Shaping an antibody against a clostridial DUF3006 protein

The starting design is an antibody Fv that sits across a loop and a neighbouring helix of its target, a DUF3006 family protein from Clostridia. All structures and binding outcomes here come from computation, not measurement.

Target: MKIVVGEVMENVIVCESDRETLRLPRELFPRRVFPGDAADYEDGKVTMWDEEQQVEEEQVAMLFKMLM

Starting design: VH: EVKLVESGGGLVKPGGSLKLSCAASGFPVALSRMSWVRQTADKRLEWVASIKLGGYQYYSGSVKGRFTISRDIARNILYLQMSSLRSEDTAMYYCARMDSKTKALDHWGQGTLVTVSS VL: DVVVTQTPLSLPVSLGDQASISCRSSEVHVKGNEDIFIEWYLQKPGQSPKLLIYKASNRFPGVPDRFSGSGSGTDFTLKISRVEAEDLGVYYCFDSTRLPFKFGGGTKLEIK

The predicted pose of the binder on its target:
Amino acid sequence: MKIVVGEVMENVIVCESDRETLRLPRELFPRRVFPGDAADYEDGKVTMWDEEQQVEEEQVAMLFKMLM
Amino acid sequence: EVKLVESGGGLVKPGGSLKLSCAASGFPVALSRMSWVRQTADKRLEWVASIKLGGYQYYSGSVKGRFTISRDIARNILYLQMSSLRSEDTAMYYCARMDSKTKALDHWGQGTLVTVSS
Amino acid sequence: DVVVTQTPLSLPVSLGDQASISCRSSEVHVKGNEDIFIEWYLQKPGQSPKLLIYKASNRFPGVPDRFSGSGSGTDFTLKISRVEAEDLGVYYCFDSTRLPFKFGGGTKLEIK
């Protein structure tokens, strides 16, 4: 499932999904992680989206707003 | 071509407020991580604040609670609202863009000078 | 917070010399094959900083090949194989691995 990083703490990363807030171990994440970063959370593993994936998603969202 | 032009610097007394602008062209600010970086008279550089996709904001400890980074997507302008200014905030303020591939500040403006008189 | 230390603070050279600038970042902690987010910037007199090196060792497009970055762990180096007049100015390393981001104190490259 998709998650978005909300708060980066010493041992915990607070994340948001479309359903709930998750508190995940810091060690599941790379050293470079910031609030607003997107990732996939599956089978207890975190896979960070790269900046290009996030840009593509925002471009689609901006286009959708124009069509409304 | 990418261009960044800062404005809004000036002389302000301690405790005062000032709003800096960075007019961007050649790319949409909404799709980039944008930063403010300041340079004090001793030539030291300090990261001040950043804003990224989705409007997420980050601040250095020295400015958190006093400064607000924001943007106007329609006009393609980055802002820095500065409040409760102190003499140690005196600096040249640059806006800069982080490139999505290199993750580095690949374009900088010319800077705008903020002077906070003691 | 991370502490980023540059040495030397001033580096007098003759044109054509090799120059070497050191950067130490106190909190670099790399997992596996993660990228290293150490950058080098040059600020020439009267100009804004310009990107030279990203991810520790990659030259930004248009940067001459006499510039090279290297390092691992906490210790990083910028080398200039043959200093030219256009290389003079202040060099900054920058650690963007974790918030808050930190610049080194700068190294002024100047003529003897």

The prefixes H: and L: mark the antibody's heavy and light chains, each numbered sequentially; unprefixed residues belong to the target. The light chain mostly meets the loop carrying Pro30, Arg31, Arg32 and Phe34. The heavy chain shares that loop, continues past Pro35 to Gly36 and Asp37, and lies along the helix from Glu51 to Met62. Each candidate is compared with the baseline, the best design so far.

L:Arg98, in CDR-L3, sits near two like charges, Arg26 and Arg31. Is L:Arg98 to Ser expected to enhance or reduce affinity? Neither, so the baseline stays. Serine removes the close positive charge but only grazes Arg31 and Phe34, suggesting that the repulsion costs little.

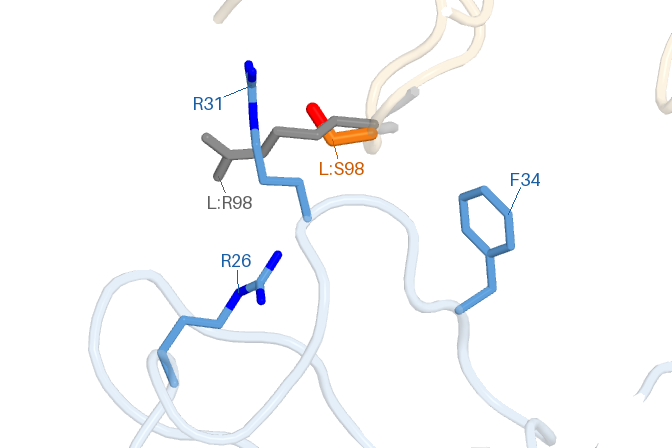
L:Arg98 to Ser near Arg26, Arg31 and Phe34, with the old side chain gray, the new one orange and target residues blue. In every panel, a dashed line is a polar contact in that particular model; some don't hold up in repeat predictions, and the text doesn't count them.

Next door, L:Thr97 rests against Arg31. Which is predicted to bind more tightly, the L:Thr97 to Asn candidate or the baseline? They look equivalent, and threonine stays. Asparagine brushes Arg31, Arg32 and Phe34, apparently without gaining a useful hold.

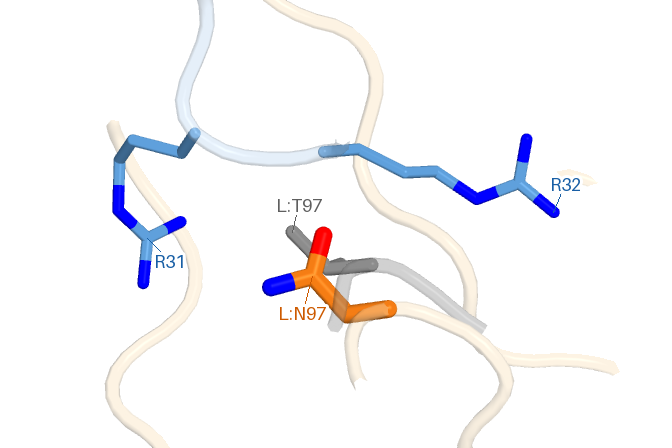
L:Thr97 to Asn beside Arg31 and Arg32.

L:Lys31, in CDR-L1, hydrogen-bonds to the backbone of Glu27 and Phe29. Tighter or looser predicted binding after L:Lys31 to Asp? Neither, really, and lysine stays. The short aspartate makes no lasting target contact, so those hydrogen bonds seem dispensable.

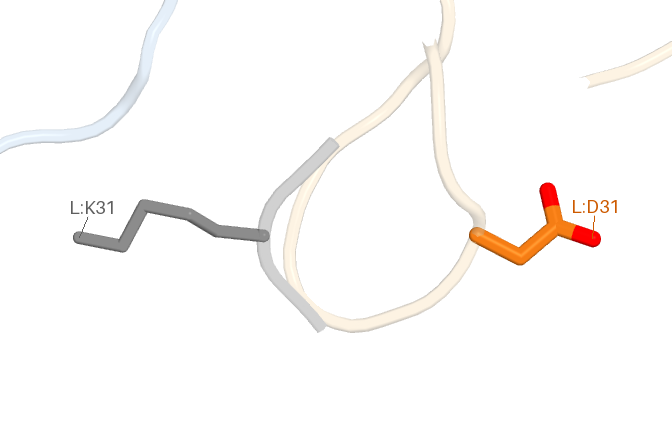
L:Lys31 to Asp, with the old binder laid onto the new pose and no target residue close enough to draw.

H:Leu53, in CDR-H2, lies against Gln54 and Val55 on the helix. Does H:Leu53 to Phe compromise modelled binding? No, it is an improvement, and becomes the baseline. The ring keeps both contacts and extends to Glu51 and Glu58, while H:Lys52 gains a hydrogen bond to Gln54 and H:Tyr58 loses one to the Pro35 backbone. Covering more of the helix with a broad, nonpolar face probably explains the gain.

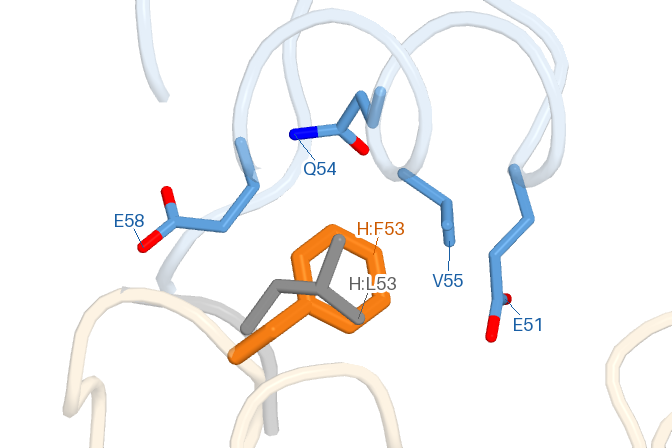
H:Leu53 to Phe with Glu51, Gln54, Val55 and Glu58.

L:Ser96, in CDR-L3, hydrogen-bonds to Arg32 through its backbone. Should we expect L:Ser96 to Asp to raise or lower affinity? Neither, so serine remains. Aspartate keeps that bond and adds a salt bridge to Arg32. Perhaps the attraction only repays the cost of drawing water away from the charges.

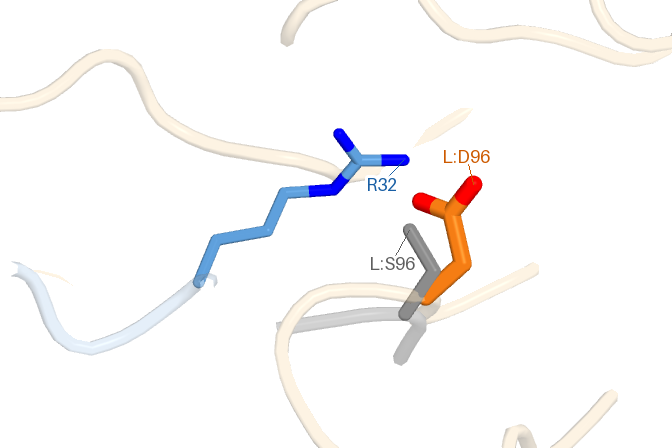
L:Ser96 to Asp beside Arg32.

H:Ser100, in CDR-H3, touches Glu51. Compare H:Ser100 to Phe with the baseline: which has the tighter predicted binding? They look alike, and the replacement is set aside. The ring meets Glu52 and Val55 instead, and H:Lys52 loses its bond to Gln54. Contacts seem to be traded with no net benefit.

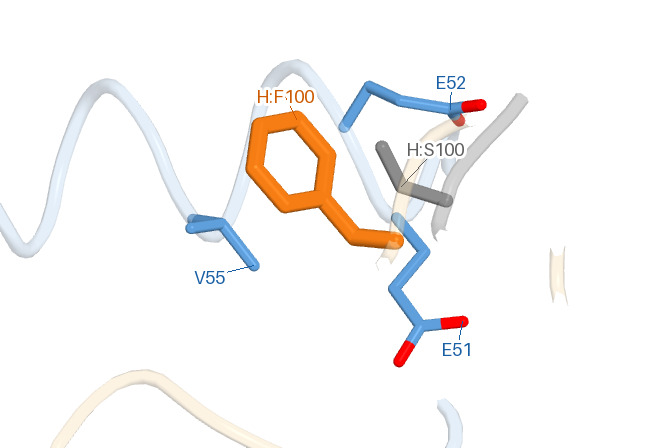
H:Ser100 to Phe with Glu51, Glu52 and Val55.

L:Arg98 still lies near Arg26 and leans on Arg31. Is modelled binding tighter or looser after L:Arg98 to Val? Neither, and arginine stays. Valine keeps the Arg31 contact without the charge. With serine also making no difference, this position appears tolerant.

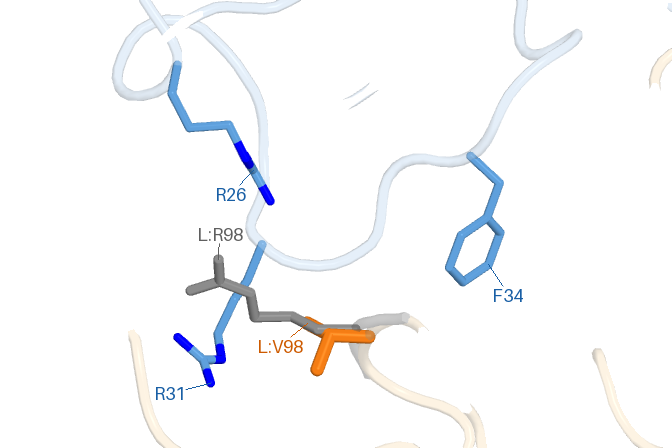
L:Arg98 to Val near Arg26, Arg31 and Phe34.

H:Tyr56, in CDR-H2, covers Pro35 and Gly36 and now reaches Val4. Does H:Tyr56 to His compromise predicted binding? Yes, so tyrosine is kept. Histidine still meets Pro35 and Gly36 but loses Val4. Its smaller, more polar ring is probably a poorer cover for this nonpolar patch.

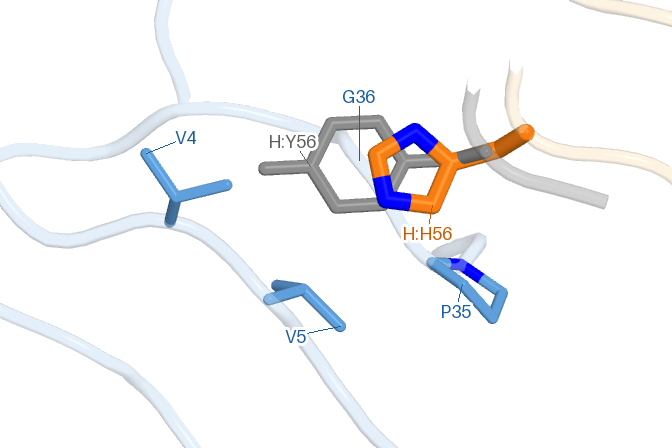
H:Tyr56 to His with Val4, Val5, Pro35 and Gly36.

L:Glu34, in CDR-L1, nestles against Pro30 and Arg31 and hydrogen-bonds to the Arg31 backbone. Is L:Glu34 to Leu expected to strengthen or weaken binding? To weaken it, so glutamate stays. Leucine holds no steady contact with the target. Its side chain cannot accept a hydrogen bond, which likely costs the antibody an anchor on this loop.

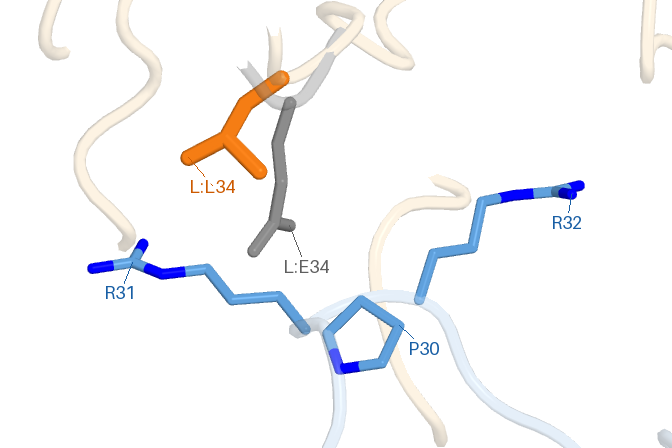
L:Glu34 to Leu near Pro30, Arg31 and Arg32.

L:Phe101, in CDR-L3, presses against Phe34. Which is predicted to hold the target more tightly, L:Phe101 to Tyr or the baseline? The baseline, by a wide margin, and it stands. The candidate cannot be placed reliably on the target, so its contacts are unknown. One possibility is that the added hydroxyl finds neither room nor a polar partner around Phe34.

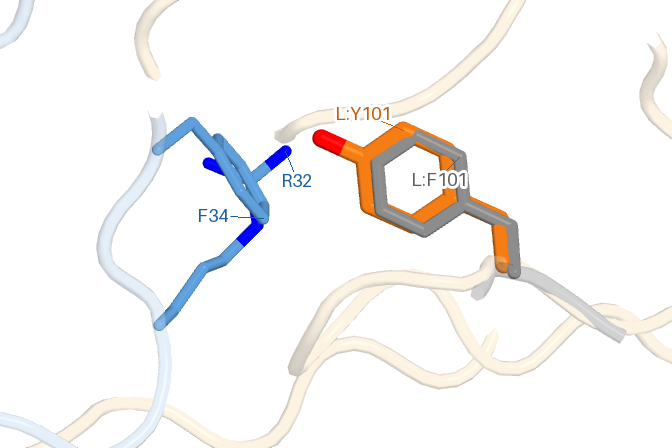
L:Phe101 to Tyr near Arg32 and Phe34, with the candidate laid onto the earlier design's pose.

H:Gly54, in CDR-H2, just grazes Glu58. Tighter or looser in the model after H:Gly54 to Thr? Looser, and glycine is retained. Threonine brushes Gly36, while contacts of H:Ala30 with Met62, H:Lys52 with Gln54 and H:Ser100 with Glu51 disappear. Glycine allows backbone angles that branched threonine resists, so the replacement may reshape the loop and disturb the fit along the helix.

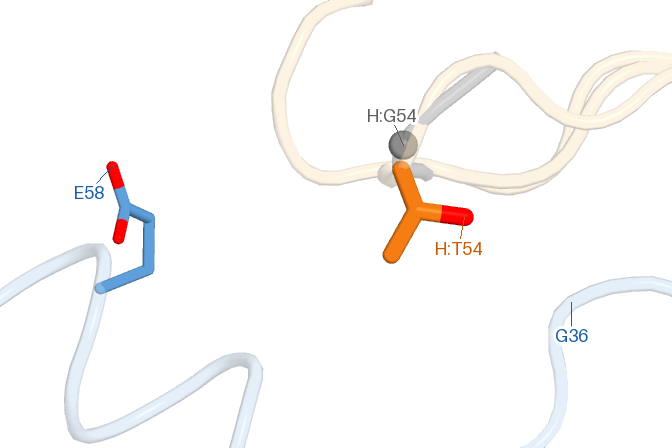
H:Gly54 to Thr with Gly36 and Glu58.

L:Leu99, in CDR-L3, also lies against Phe34. Does L:Leu99 to Pro harm predicted binding? Yes, and leucine stays. Proline still touches Phe34, so the contacts do not explain the loss. Its rigid backbone may strain the loop.

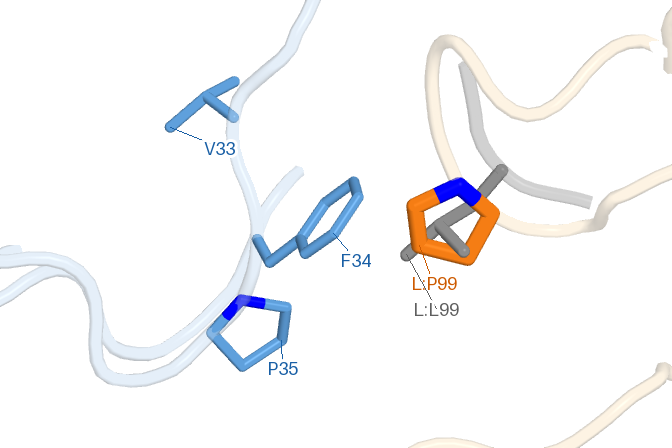
L:Leu99 to Pro with Val33, Phe34 and Pro35.

H:Met98, in CDR-H3, makes only glancing contact with Arg32. Is H:Met98 to Lys expected to enhance or reduce affinity? Neither, so it is not adopted. Lysine brings a like charge close to Arg32, but H:Lys103 gains a salt bridge to Glu51 and H:Tyr58 regains its bond to the Pro35 backbone. These may offset the repulsion.

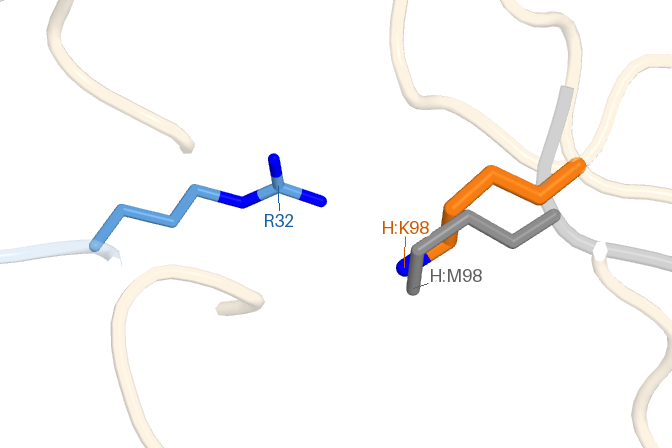
H:Met98 to Lys beside Arg32.

Take the same methionine at the edge of Arg32. Which has the tighter predicted binding, H:Met98 to Glu or the baseline? The candidate, which becomes the new baseline. Glutamate forms a salt bridge with Arg32. The H:Lys103 and H:Tyr58 gains appear again, but lysine produced those too, so the complementary charge is the likelier cause.

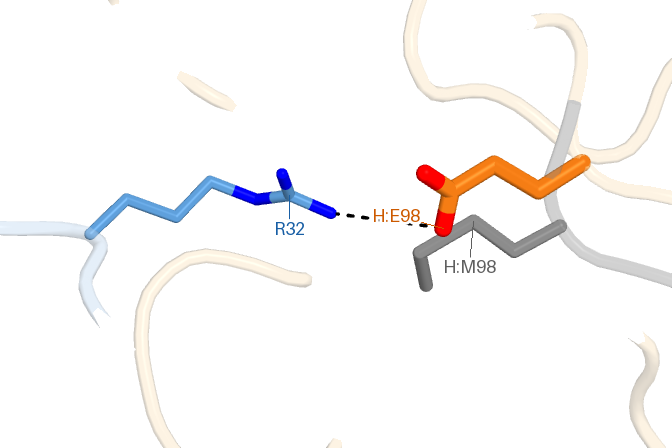
H:Met98 to Glu beside Arg32.

H:Lys52, in CDR-H2, forms a salt bridge with Asp37 and hydrogen-bonds to Gln54 and the Gly36 backbone. Tighter or looser predicted binding after H:Lys52 to Arg? Tighter, and it is carried forward. Arginine gives up Gln54, keeps the other two interactions and settles against Gly36. Its flat guanidinium group plausibly suits a site offering both an acid and exposed backbone.

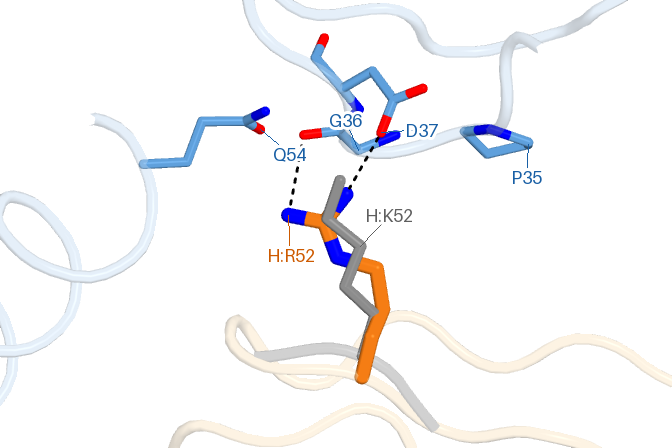
H:Lys52 to Arg with Pro35, Gly36, Asp37 and Gln54.

The best design overall combines H:Leu53 to Phe, H:Met98 to Glu and H:Lys52 to Arg. It is predicted to bind far better than the starting design, with a confidently modelled interface.

Final design: VH: EVKLVESGGGLVKPGGSLKLSCAASGFPVALSRMSWVRQTADKRLEWVASIRFGGYQYYSGSVKGRFTISRDIARNILYLQMSSLRSEDTAMYYCAREDSKTKALDHWGQGTLVTVSS VL: DVVVTQTPLSLPVSLGDQASISCRSSEVHVKGNEDIFIEWYLQKPGQSPKLLIYKASNRFPGVPDRFSGSGSGTDFTLKISRVEAEDLGVYYCFDSTRLPFKFGGGTKLEIK

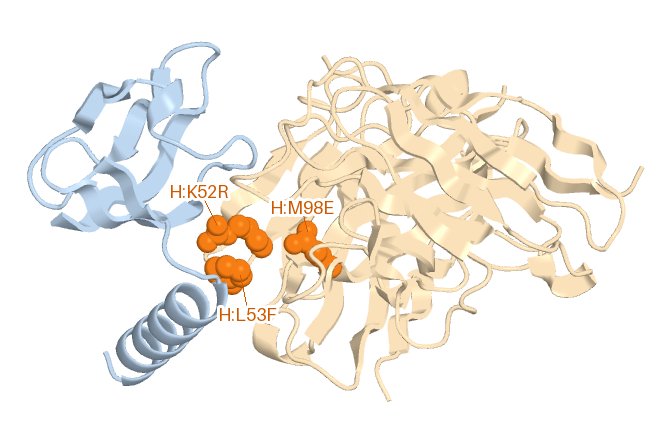
The whole final complex, with the target pale blue, the binder pale orange and side chains that differ from the start as orange spheres.

So what does this target want from a binder? Along the helix, the predictions favor a broad aromatic side chain, H:Phe53, over Glu51, Gln54 and Val55, with a flexible glycine following it. They favor an acid, H:Glu98, facing Arg32, and an arginine, H:Arg52, engaging Gly36 and Asp37. Around Phe34 they favor nonpolar L:Leu99 and L:Phe101, over Pro35 and Gly36 the large ring of H:Tyr56, and at the Arg31 backbone a hydrogen-bond acceptor such as L:Glu34.

The predictions argue most strongly against adding a hydroxyl to L:Phe101, and also against proline in place of L:Leu99, threonine for H:Gly54, histidine for H:Tyr56 and leucine for L:Glu34. Charge matching depends on position: neither removing the charge of L:Arg98 nor adding a salt bridge from L:Asp96 brings a predicted gain.